The target is an integral membrane protein from Roseobacteraceae. Its binding site consists mostly of loops, with a few strand residues alongside, and the binder is a 120-residue nanobody (VHH).

Target sequence: MHRFFWLMLCLLMASGAHEAAAQNNNFAVYFKNECWRRIQTAIHVRDMSGNWVTKGWYILEPGEQAFVATTTNRIFYTYGESIAPINERINWAGTDRHYYIRGSSNTYGFRTRRMDMSNWGTWTERFTCN

Starting nanobody: QVQLQESGGGLVQPGGSLRLSCAASGFIFSSYYMYWVRQAPEKGLEWVSTISHDGGKTYYKDSVKGRFTVSRDNAKNTLYLQMNSLKPEDAAQYYCATHLRRGGYYKEYRGQGTQVTVSS

In silico complex, binder last:
């Protein structure tokens, strides 16, 4: 009883090239504090699994920059406030979208942002106060 | 009481250099980030530079990067700003500043400032 096994020798295409291309097809979002005040910030963003998530708080000293998210969606939402007594506090806020941030009992109003750039890459979202 | 006292300002030609100093007292200087901010007469406060409590991290406004160097001497409770290649747009009152913990909040403290004038 003869069984014919057809062994197809498939040349393995470079799987490393597929992984590198996938890593290049995203936006890396950074927050930069260009205010002279100490600030705390949050992002609402579509993650690489396709889920919308709220991440924070990211505390930034004047001039400090931090990586906050990777996404394929040009649209994301931000909230920020200076870490100050309420009568001295400034906000980077919006009115249309409200999300809880870690450790809060109330929602915050997030600002809509759009990454206006031609290709995938790094986007720096700047928080300024002058 | 907290005191921040700036010095070293003056008149300089474009392309010139100045070194600002800020003497600090009334708080544990080595526990806090320190900042340089500036104000021109027709503008609000503008962040210039930041240095971490141990001097290990420094940050600069883009327009001064490569020309200004922030440093600190924690043994002398003194903050410095070396300003090279000065431009007319750098003319301002320069303040050293910090945010000190007060209860559950941080409060801003700022000196009286030192004037930097750049004339052609």
């Amino acid at each position: 009883m003869h069984r014919f096994f057809w062994l197809m020798l498939c040349l393995l295409m470079a799987s490393g090239a597929h992984e590198a291309a996938a890593q290049n097809n995203n936006f890396a979002v950074y927050f930069k504090n260009e205010c002279w005040r100490r600030i705390q910030t949050a992002i609402h963003v579509r993650d690489m699994s396709g889920n919308w998530v709220t991440k924070g708080w990211y505390i930034l000293e004047p001039g400090e920059q931090a990586f906050v998210a990777t996404t394929t969606n040009r649209i994301f939402y931000t909230y920020g406030e200076s870490i100050a007594p309420i009568n001295e506090r400034i906000n980077w806020a919006g009115t249309d979208r409200h999300y809880y941030i870690r450790g809060s009992s109330n929602t915050y109003g997030f600002r809509t942002r759009r990454m206006d750039m031609s290709n995938w890459g790094t986007w720096t979202e700047r928080f300024t106060c002058n | 009481q907290v005191q921040l006292q700036e010095s070293g300002g003056g008149l300089v030609q474009p392309g010139g250099s100045l070194r600002l100093s800020c003497a600090a007292s009334g708080f544990i200087f080595s526990s806090y980030y320190m900042y340089w901010v500036r104000q021109a007469p027709e503008k609000g406060l503008e962040w210039v530079s930041t240095i971490s409590h141990d001097g290990g991290k420094t940050y600069y406004k883009d327009s001064v990067k490569g020309r200004f160097t922030v440093s600190r001497d924690n043994a002398k409770n003194t903050l410095y700003l070396q300003m090279n290649s000065l431009k007319p747009e750098d003319a301002a009152q320069y303040y050293c500043a910090t945010h000190l913990r007060r209860g559950g909040y941080y409060k801003e403290y700022r000196g009286q400032g030192t004037q930097v004038t750049v004339s052609s």

Numbering is sequential along each chain and follows no antibody scheme. Every structure and binding effect here is computed, and none is measured.

At the start, the binder's framework residues Val37, Leu45 and Trp47 gather around target Trp36. CDR1 and CDR2 meet the target stretch from Glu61 to Glu64, while CDR3 reaches target Arg37, Arg38, Ala84 and Pro85. This design is the current lead until a variant outranks it.

## Round 1: Tyr106Trp

Should we expect Tyr106Trp to boost binding? Prediction: no, expect about the same, so the current lead stays.

In CDR3, binder Tyr106 rests against target Arg38, and tryptophan does likewise. Either aromatic ring can lie along an arginine, and the larger one appears to add nothing.

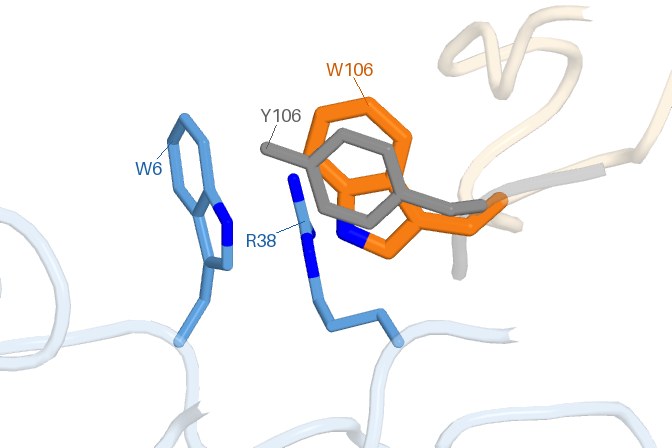
Tyr106Trp with target Trp6 and Arg38, the old binder laid onto the new pose, showing the old side chain in gray, the new in orange and target residues in blue. Throughout, dashed lines are the polar contacts of just the one model drawn; the discussion ignores those that don't recur across predictions.

## Round 2: His99Phe + Tyr105Asp

Does the His99Phe + Tyr105Asp variant bind less or more avidly than the current lead? Prediction: less avidly.

Both positions lie in CDR3, where binder His99 contacts target Arg37 and binder Tyr105 covers target Ala84 and Pro85. The variant cannot be placed reliably on the target, and this pairing alone cannot tell us which substitution is responsible.

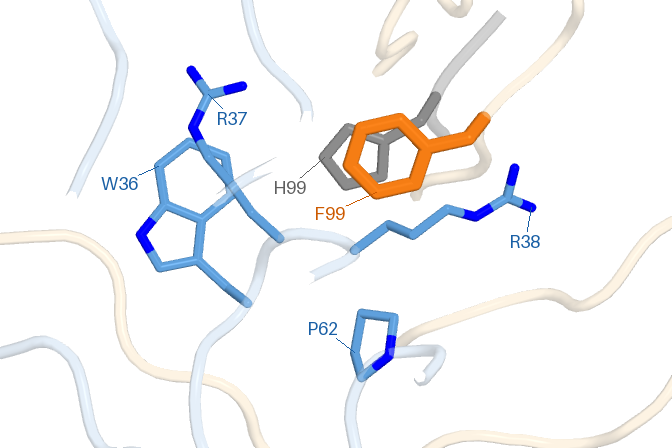
His99Phe with target Trp36, Arg37, Arg38 and Pro62.

## Round 3: His99Phe

True or false: His99Phe alone would raise affinity? Prediction: false; affinity goes down.

Phenylalanine keeps a ring but gives up histidine's hydrogen-bonding nitrogens, which may matter beside target Arg37. That is an inference, since the variant has no dependable pose to inspect.

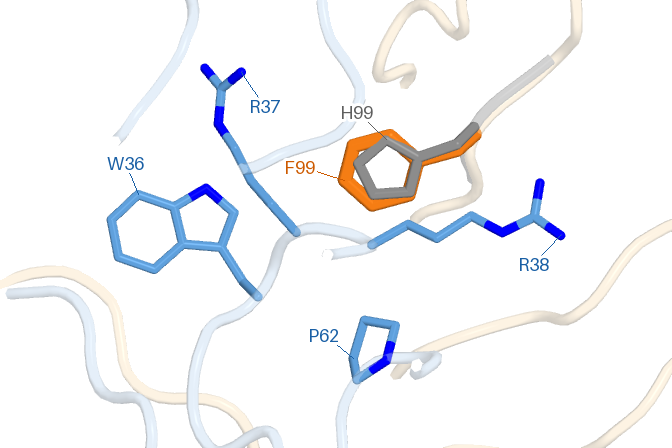
His99Phe alone, with target Trp36, Arg37, Arg38 and Pro62.

## Round 4: Tyr106Gln

Should we expect Tyr106Gln to strengthen binding? Prediction: no, expect little change, and tyrosine stays.

Binder Gln106 trades ring packing for a hydrogen bond to target Arg38 and also touches target Ile83. With tyrosine, tryptophan and glutamine ranking alike, this position seems tolerant.

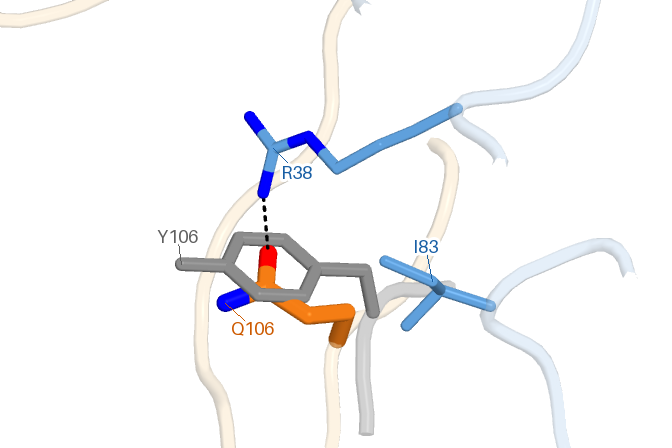
Tyr106Gln with target Arg38 and Ile83.

## Round 5: Tyr35Arg + Tyr59Arg

Can you tell whether Tyr35Arg + Tyr59Arg binds less or more avidly than the current lead? Prediction: far less avidly.

Binder Tyr35, in CDR1, hydrogen-bonds to target Glu61 and leans on Pro62. Binder Tyr59, in CDR2, lies over target Gly63 and Glu64. Arginines might seem natural partners for those glutamates, yet no convincing pose emerges. Flat rings may suit this surface better than flexible, charged chains.

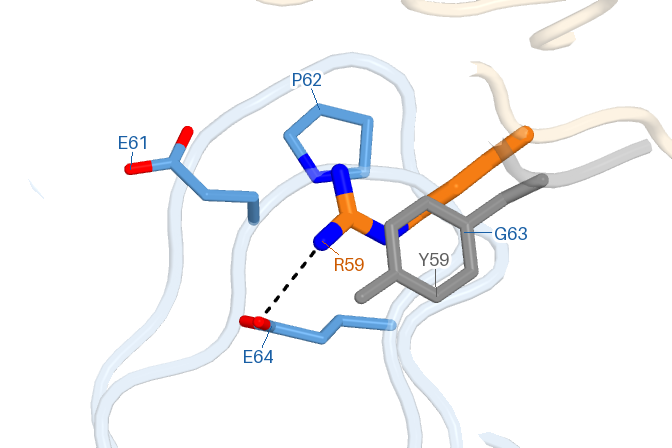
Tyr59Arg with target Glu61, Pro62, Gly63 and Glu64.

## Round 6: Tyr35Arg

True or false: Tyr35Arg by itself would boost affinity? Prediction: false; affinity falls.

The pose is again uncertain, but losing the ring against target Pro62 is a plausible cost. The drop is smaller than for the pair, suggesting that Tyr59Arg adds harm of its own there.

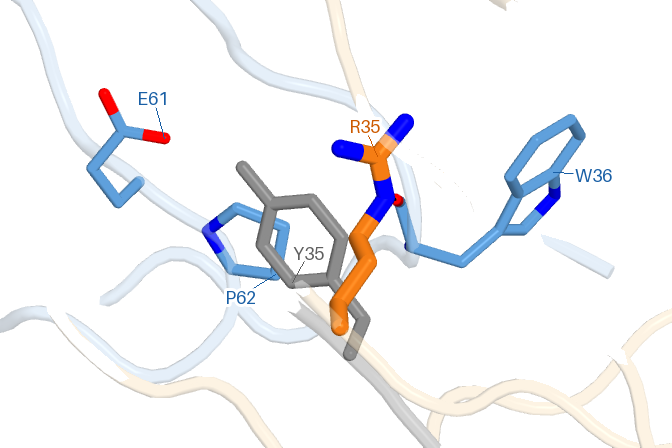
Tyr35Arg with target Trp36, Glu61 and Pro62.

## Round 7: Gly104Ser + Lys107Ile

Should we expect Gly104Ser + Lys107Ile to improve binding? Prediction: yes, a boost is likely, and this variant becomes the current lead.

Neither original CDR3 residue holds a steady contact with the target. Now binder Ser104 grazes target Ile83, and binder Ile107 settles against target Pro85. A branched hydrocarbon suits proline's nonpolar ring, although the credit cannot be divided between the substitutions.

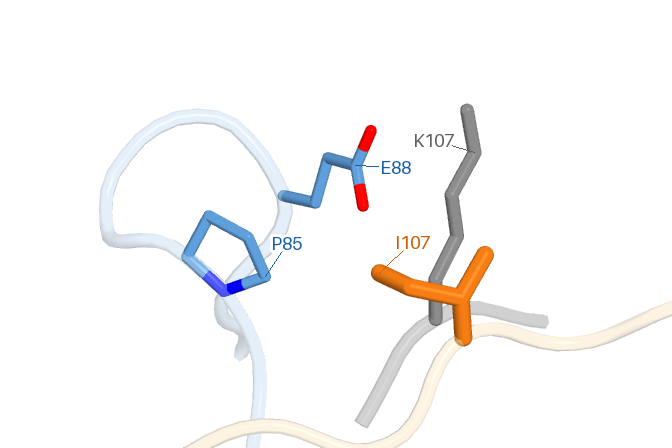
Lys107Ile with target Pro85 and Glu88.

## Round 8: Tyr33Ser

Does the Tyr33Ser variant bind less or more avidly than the current lead? Prediction: more avidly, so serine is carried forward.

In CDR1, binder Tyr33 only presses against target Glu61, whereas Ser33 hydrogen-bonds to it. The shorter side chain probably puts its hydroxyl where the glutamate can use it. Elsewhere, binder Tyr106 gains packing and a backbone-to-backbone hydrogen bond with target Ile83, so the benefit may extend to how CDR3 sits.

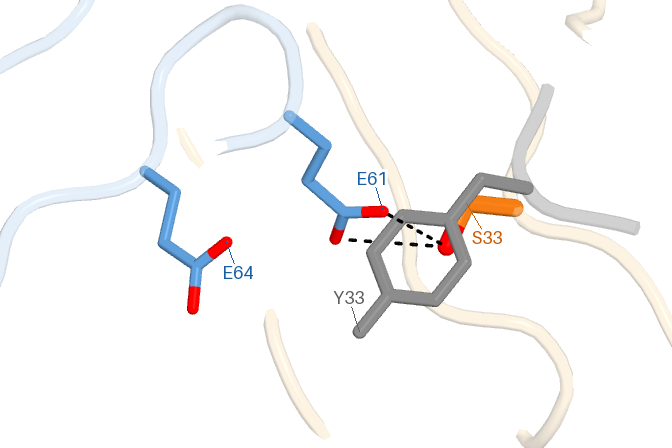
Tyr33Ser with target Glu61 and Glu64.

## Round 9: Tyr35Trp + Glu108Leu

True or false: Tyr35Trp + Glu108Leu would increase affinity? Prediction: false; affinity declines.

In the current lead, binder Tyr35 hydrogen-bonds to the backbone of target Trp36 and contacts Pro62. Tryptophan spreads across target Trp36, Arg37, Arg38 and Pro62 but lacks that bond. In CDR3, Leu108 meets target Trp36 as glutamate does.

Binder Asp62 also loses its salt bridge to target Arg126, and binder Tyr106 its backbone bond to target Ile83. Broader packing apparently fails to repay the lost polar contacts.

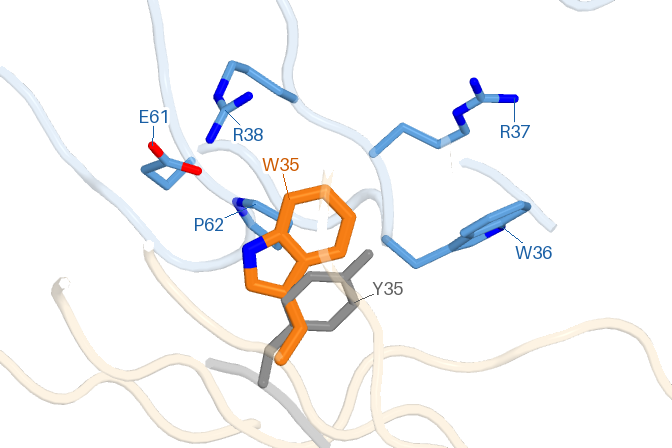
Tyr35Trp with target Trp36, Arg37, Arg38, Glu61 and Pro62.

## Round 10: Tyr35Arg + Thr50Val

Should we expect a boost from Tyr35Arg + Thr50Val? Prediction: no, expect a steep decline.

Binder Thr50, in CDR2, hydrogen-bonds to the backbone of target Pro62. Valine has a similar shape but no hydroxyl, and arginine again displaces the ring at binder position 35. The losses may compound, but there is no trustworthy pose, and valine's share is unknown.

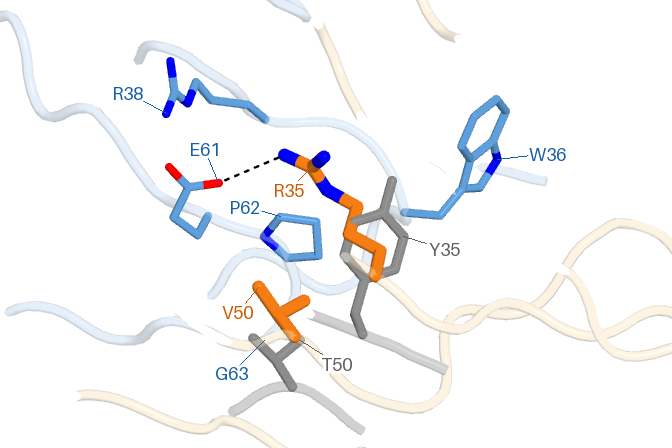
Tyr35Arg + Thr50Val with target Trp36, Arg38, Glu61, Pro62 and Gly63.

## Round 11: Tyr105Asp

Would you say Tyr105Asp binds less or more avidly than the current lead? Prediction: much less avidly.

Binder Tyr105 lies on target Ala84 and Pro85, while aspartate finds no lasting contact. The hydrogen bonds from binder Ser33 to target Glu61 and from binder Tyr106 to target Ile83 also disappear. A carboxylate is costly to strip of water, which may keep it off this nonpolar patch.

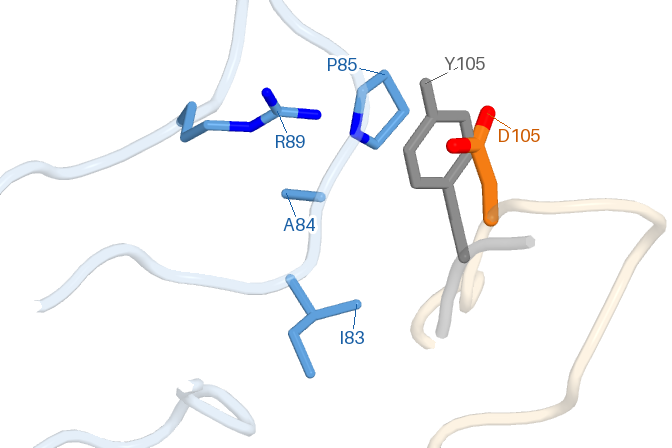
Tyr105Asp with target Ile83, Ala84, Pro85 and Arg89.

## Round 12: Ser33Gly + Tyr59Arg

True or false: Ser33Gly + Tyr59Arg would boost affinity? Prediction: false; affinity drops sharply.

Glycine has no hydroxyl to offer target Glu61, and arginine replaces the ring over target Gly63 and Glu64. Either could hurt, and with the variant's placement unresolved, contacts cannot settle the matter.

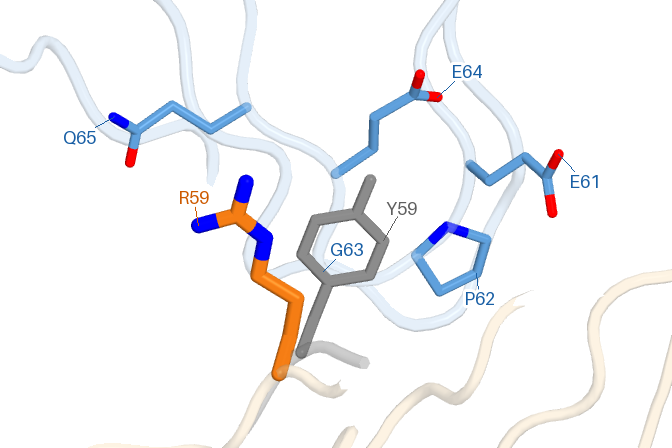
Tyr59Arg with target Glu61 through Gln65.

## Round 13: Tyr105Ser + Glu108Asp

Should we expect Tyr105Ser + Glu108Asp to tighten binding? Prediction: yes, a gain is likely, and both substitutions enter the current lead.

Binder Ser105 still contacts target Ala84 and Pro85, so a ring appears dispensable here, and aspartate's trouble at this position is more likely its charge. Binder Asp108 keeps contact with target Trp36 and adds Arg37, whose positive charge may suit it.

Binder His99 also gains a hydrogen bond to the backbone of target Trp36, and binder Asp62 a salt bridge with target Lys32. Neither substitution is tested alone, so the gain belongs to the pair.

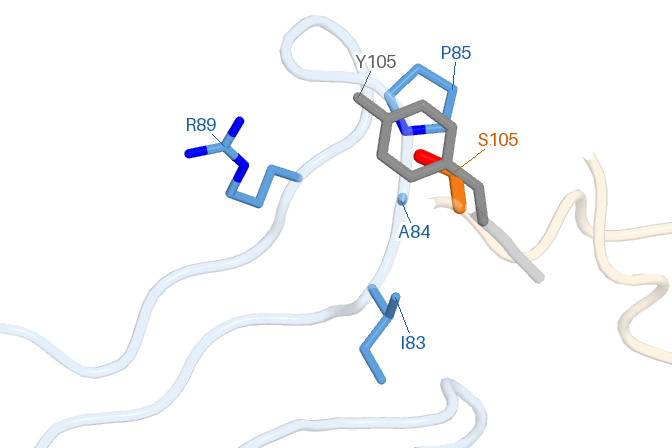
Tyr105Ser with target Ile83, Ala84, Pro85 and Arg89.

## Round 14: Asp108Tyr

Does the Asp108Tyr variant hold the target less or more avidly than the current lead? Prediction: far less avidly.

Tyrosine still touches target Trp36 but leaves Arg37. Binder Tyr35 gains a hydrogen bond to target Glu61, yet binder Ser33 and His99 lose their hydrogen bonds, and binder Ser105 slips off target Ala84. The bulky ring seems to unsettle the interface well beyond its own position.

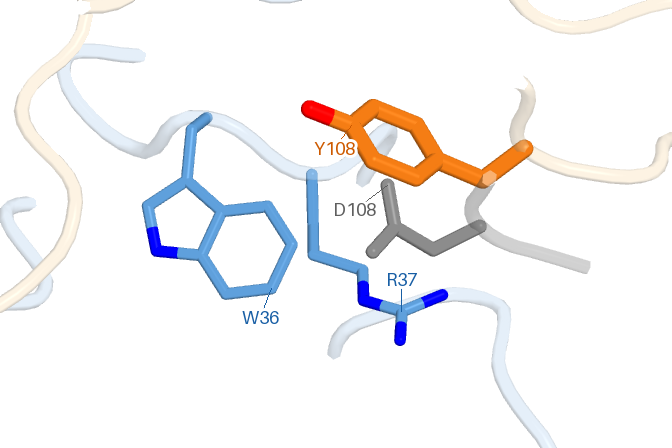
Asp108Tyr with target Trp36 and Arg37.

## Round 15: Tyr59Arg + His99Val

True or false: Tyr59Arg + His99Val would raise affinity? Prediction: false; affinity falls a long way.

Binder His99 now nestles among target Arg37, Arg38 and Pro62 while bonding to the Trp36 backbone. Valine's side chain cannot make that bond, and arginine again removes the ring at binder position 59. No reliable pose results, so both explanations remain tentative.

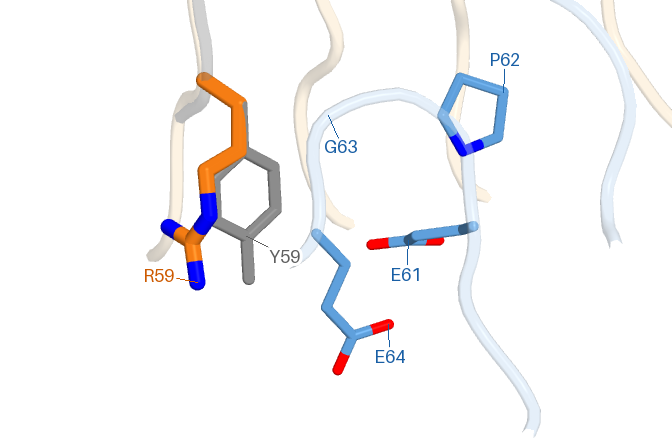
Tyr59Arg with target Glu61 through Glu64, the variant laid onto the earlier design's pose.

## Round 16: Tyr35Phe

Should we expect Tyr35Phe to boost binding? Prediction: no, expect a large decline.

Only a hydroxyl is removed, the one through which binder Tyr35 now hydrogen-bonds to target Arg38. Phenylalanine stays against target Pro62, but binder Ser33 loses its bond to target Glu61, and binder Ser105 leaves target Ala84 and Pro85. Although Tyr35's partner varies between models, the declines with arginine, tryptophan and phenylalanine all suggest that this position needs ring and hydroxyl together.

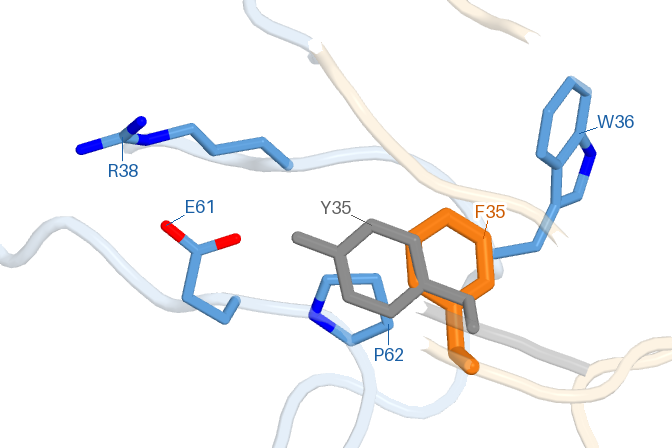
Tyr35Phe with target Trp36, Arg38, Glu61 and Pro62.

## What does this target want?

The best design overall is that of round 13, carrying Tyr33Ser + Gly104Ser + Tyr105Ser + Lys107Ile + Glu108Asp. It is predicted to bind far better than the start, with moderate confidence in its modelled interface.

Final nanobody: QVQLQESGGGLVQPGGSLRLSCAASGFIFSSYSMYWVRQAPEKGLEWVSTISHDGGKTYYKDSVKGRFTVSRDNAKNTLYLQMNSLKPEDAAQYYCATHLRRGSSYIDYRGQGTQVTVSS

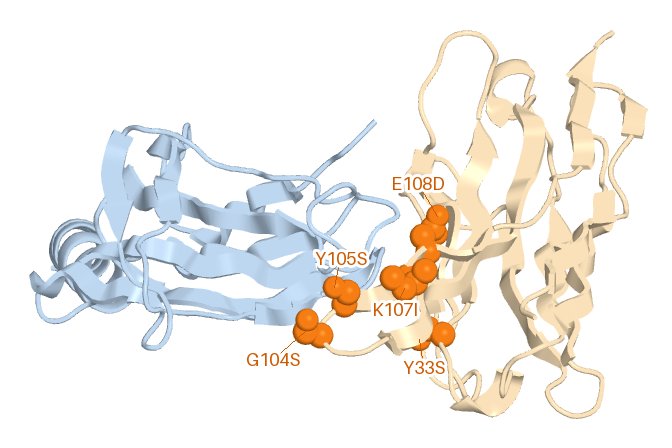
The whole final complex, with the target pale blue, the binder pale orange and side chains that differ from the start as orange spheres.

The predictions favor a binder that keeps its hydrophobic framework residues Val37, Leu45 and Trp47 around target Trp36, though these are never varied. Nearby, they favor rings that also hydrogen-bond, namely binder Tyr35 and His99, and a small hydroxyl side chain at binder position 33 for target Glu61. Binder Thr50 and Tyr59 look worth keeping, on evidence from paired substitutions only.

In CDR3, also on paired evidence, they favor serines at 104 and 105 and nonpolar isoleucine at 107 along the target's Ile83 to Pro85 loop, with a short acidic residue at 108 beside target Trp36 and Arg37. Binder position 106 appears permissive, at least in the starting design.

The predictions disfavor arginine at binder position 35 or 59 despite the nearby target glutamates, loss of the hydroxyl at 35, a purely nonpolar residue at 99, aspartate at 105 and a bulky ring at 108.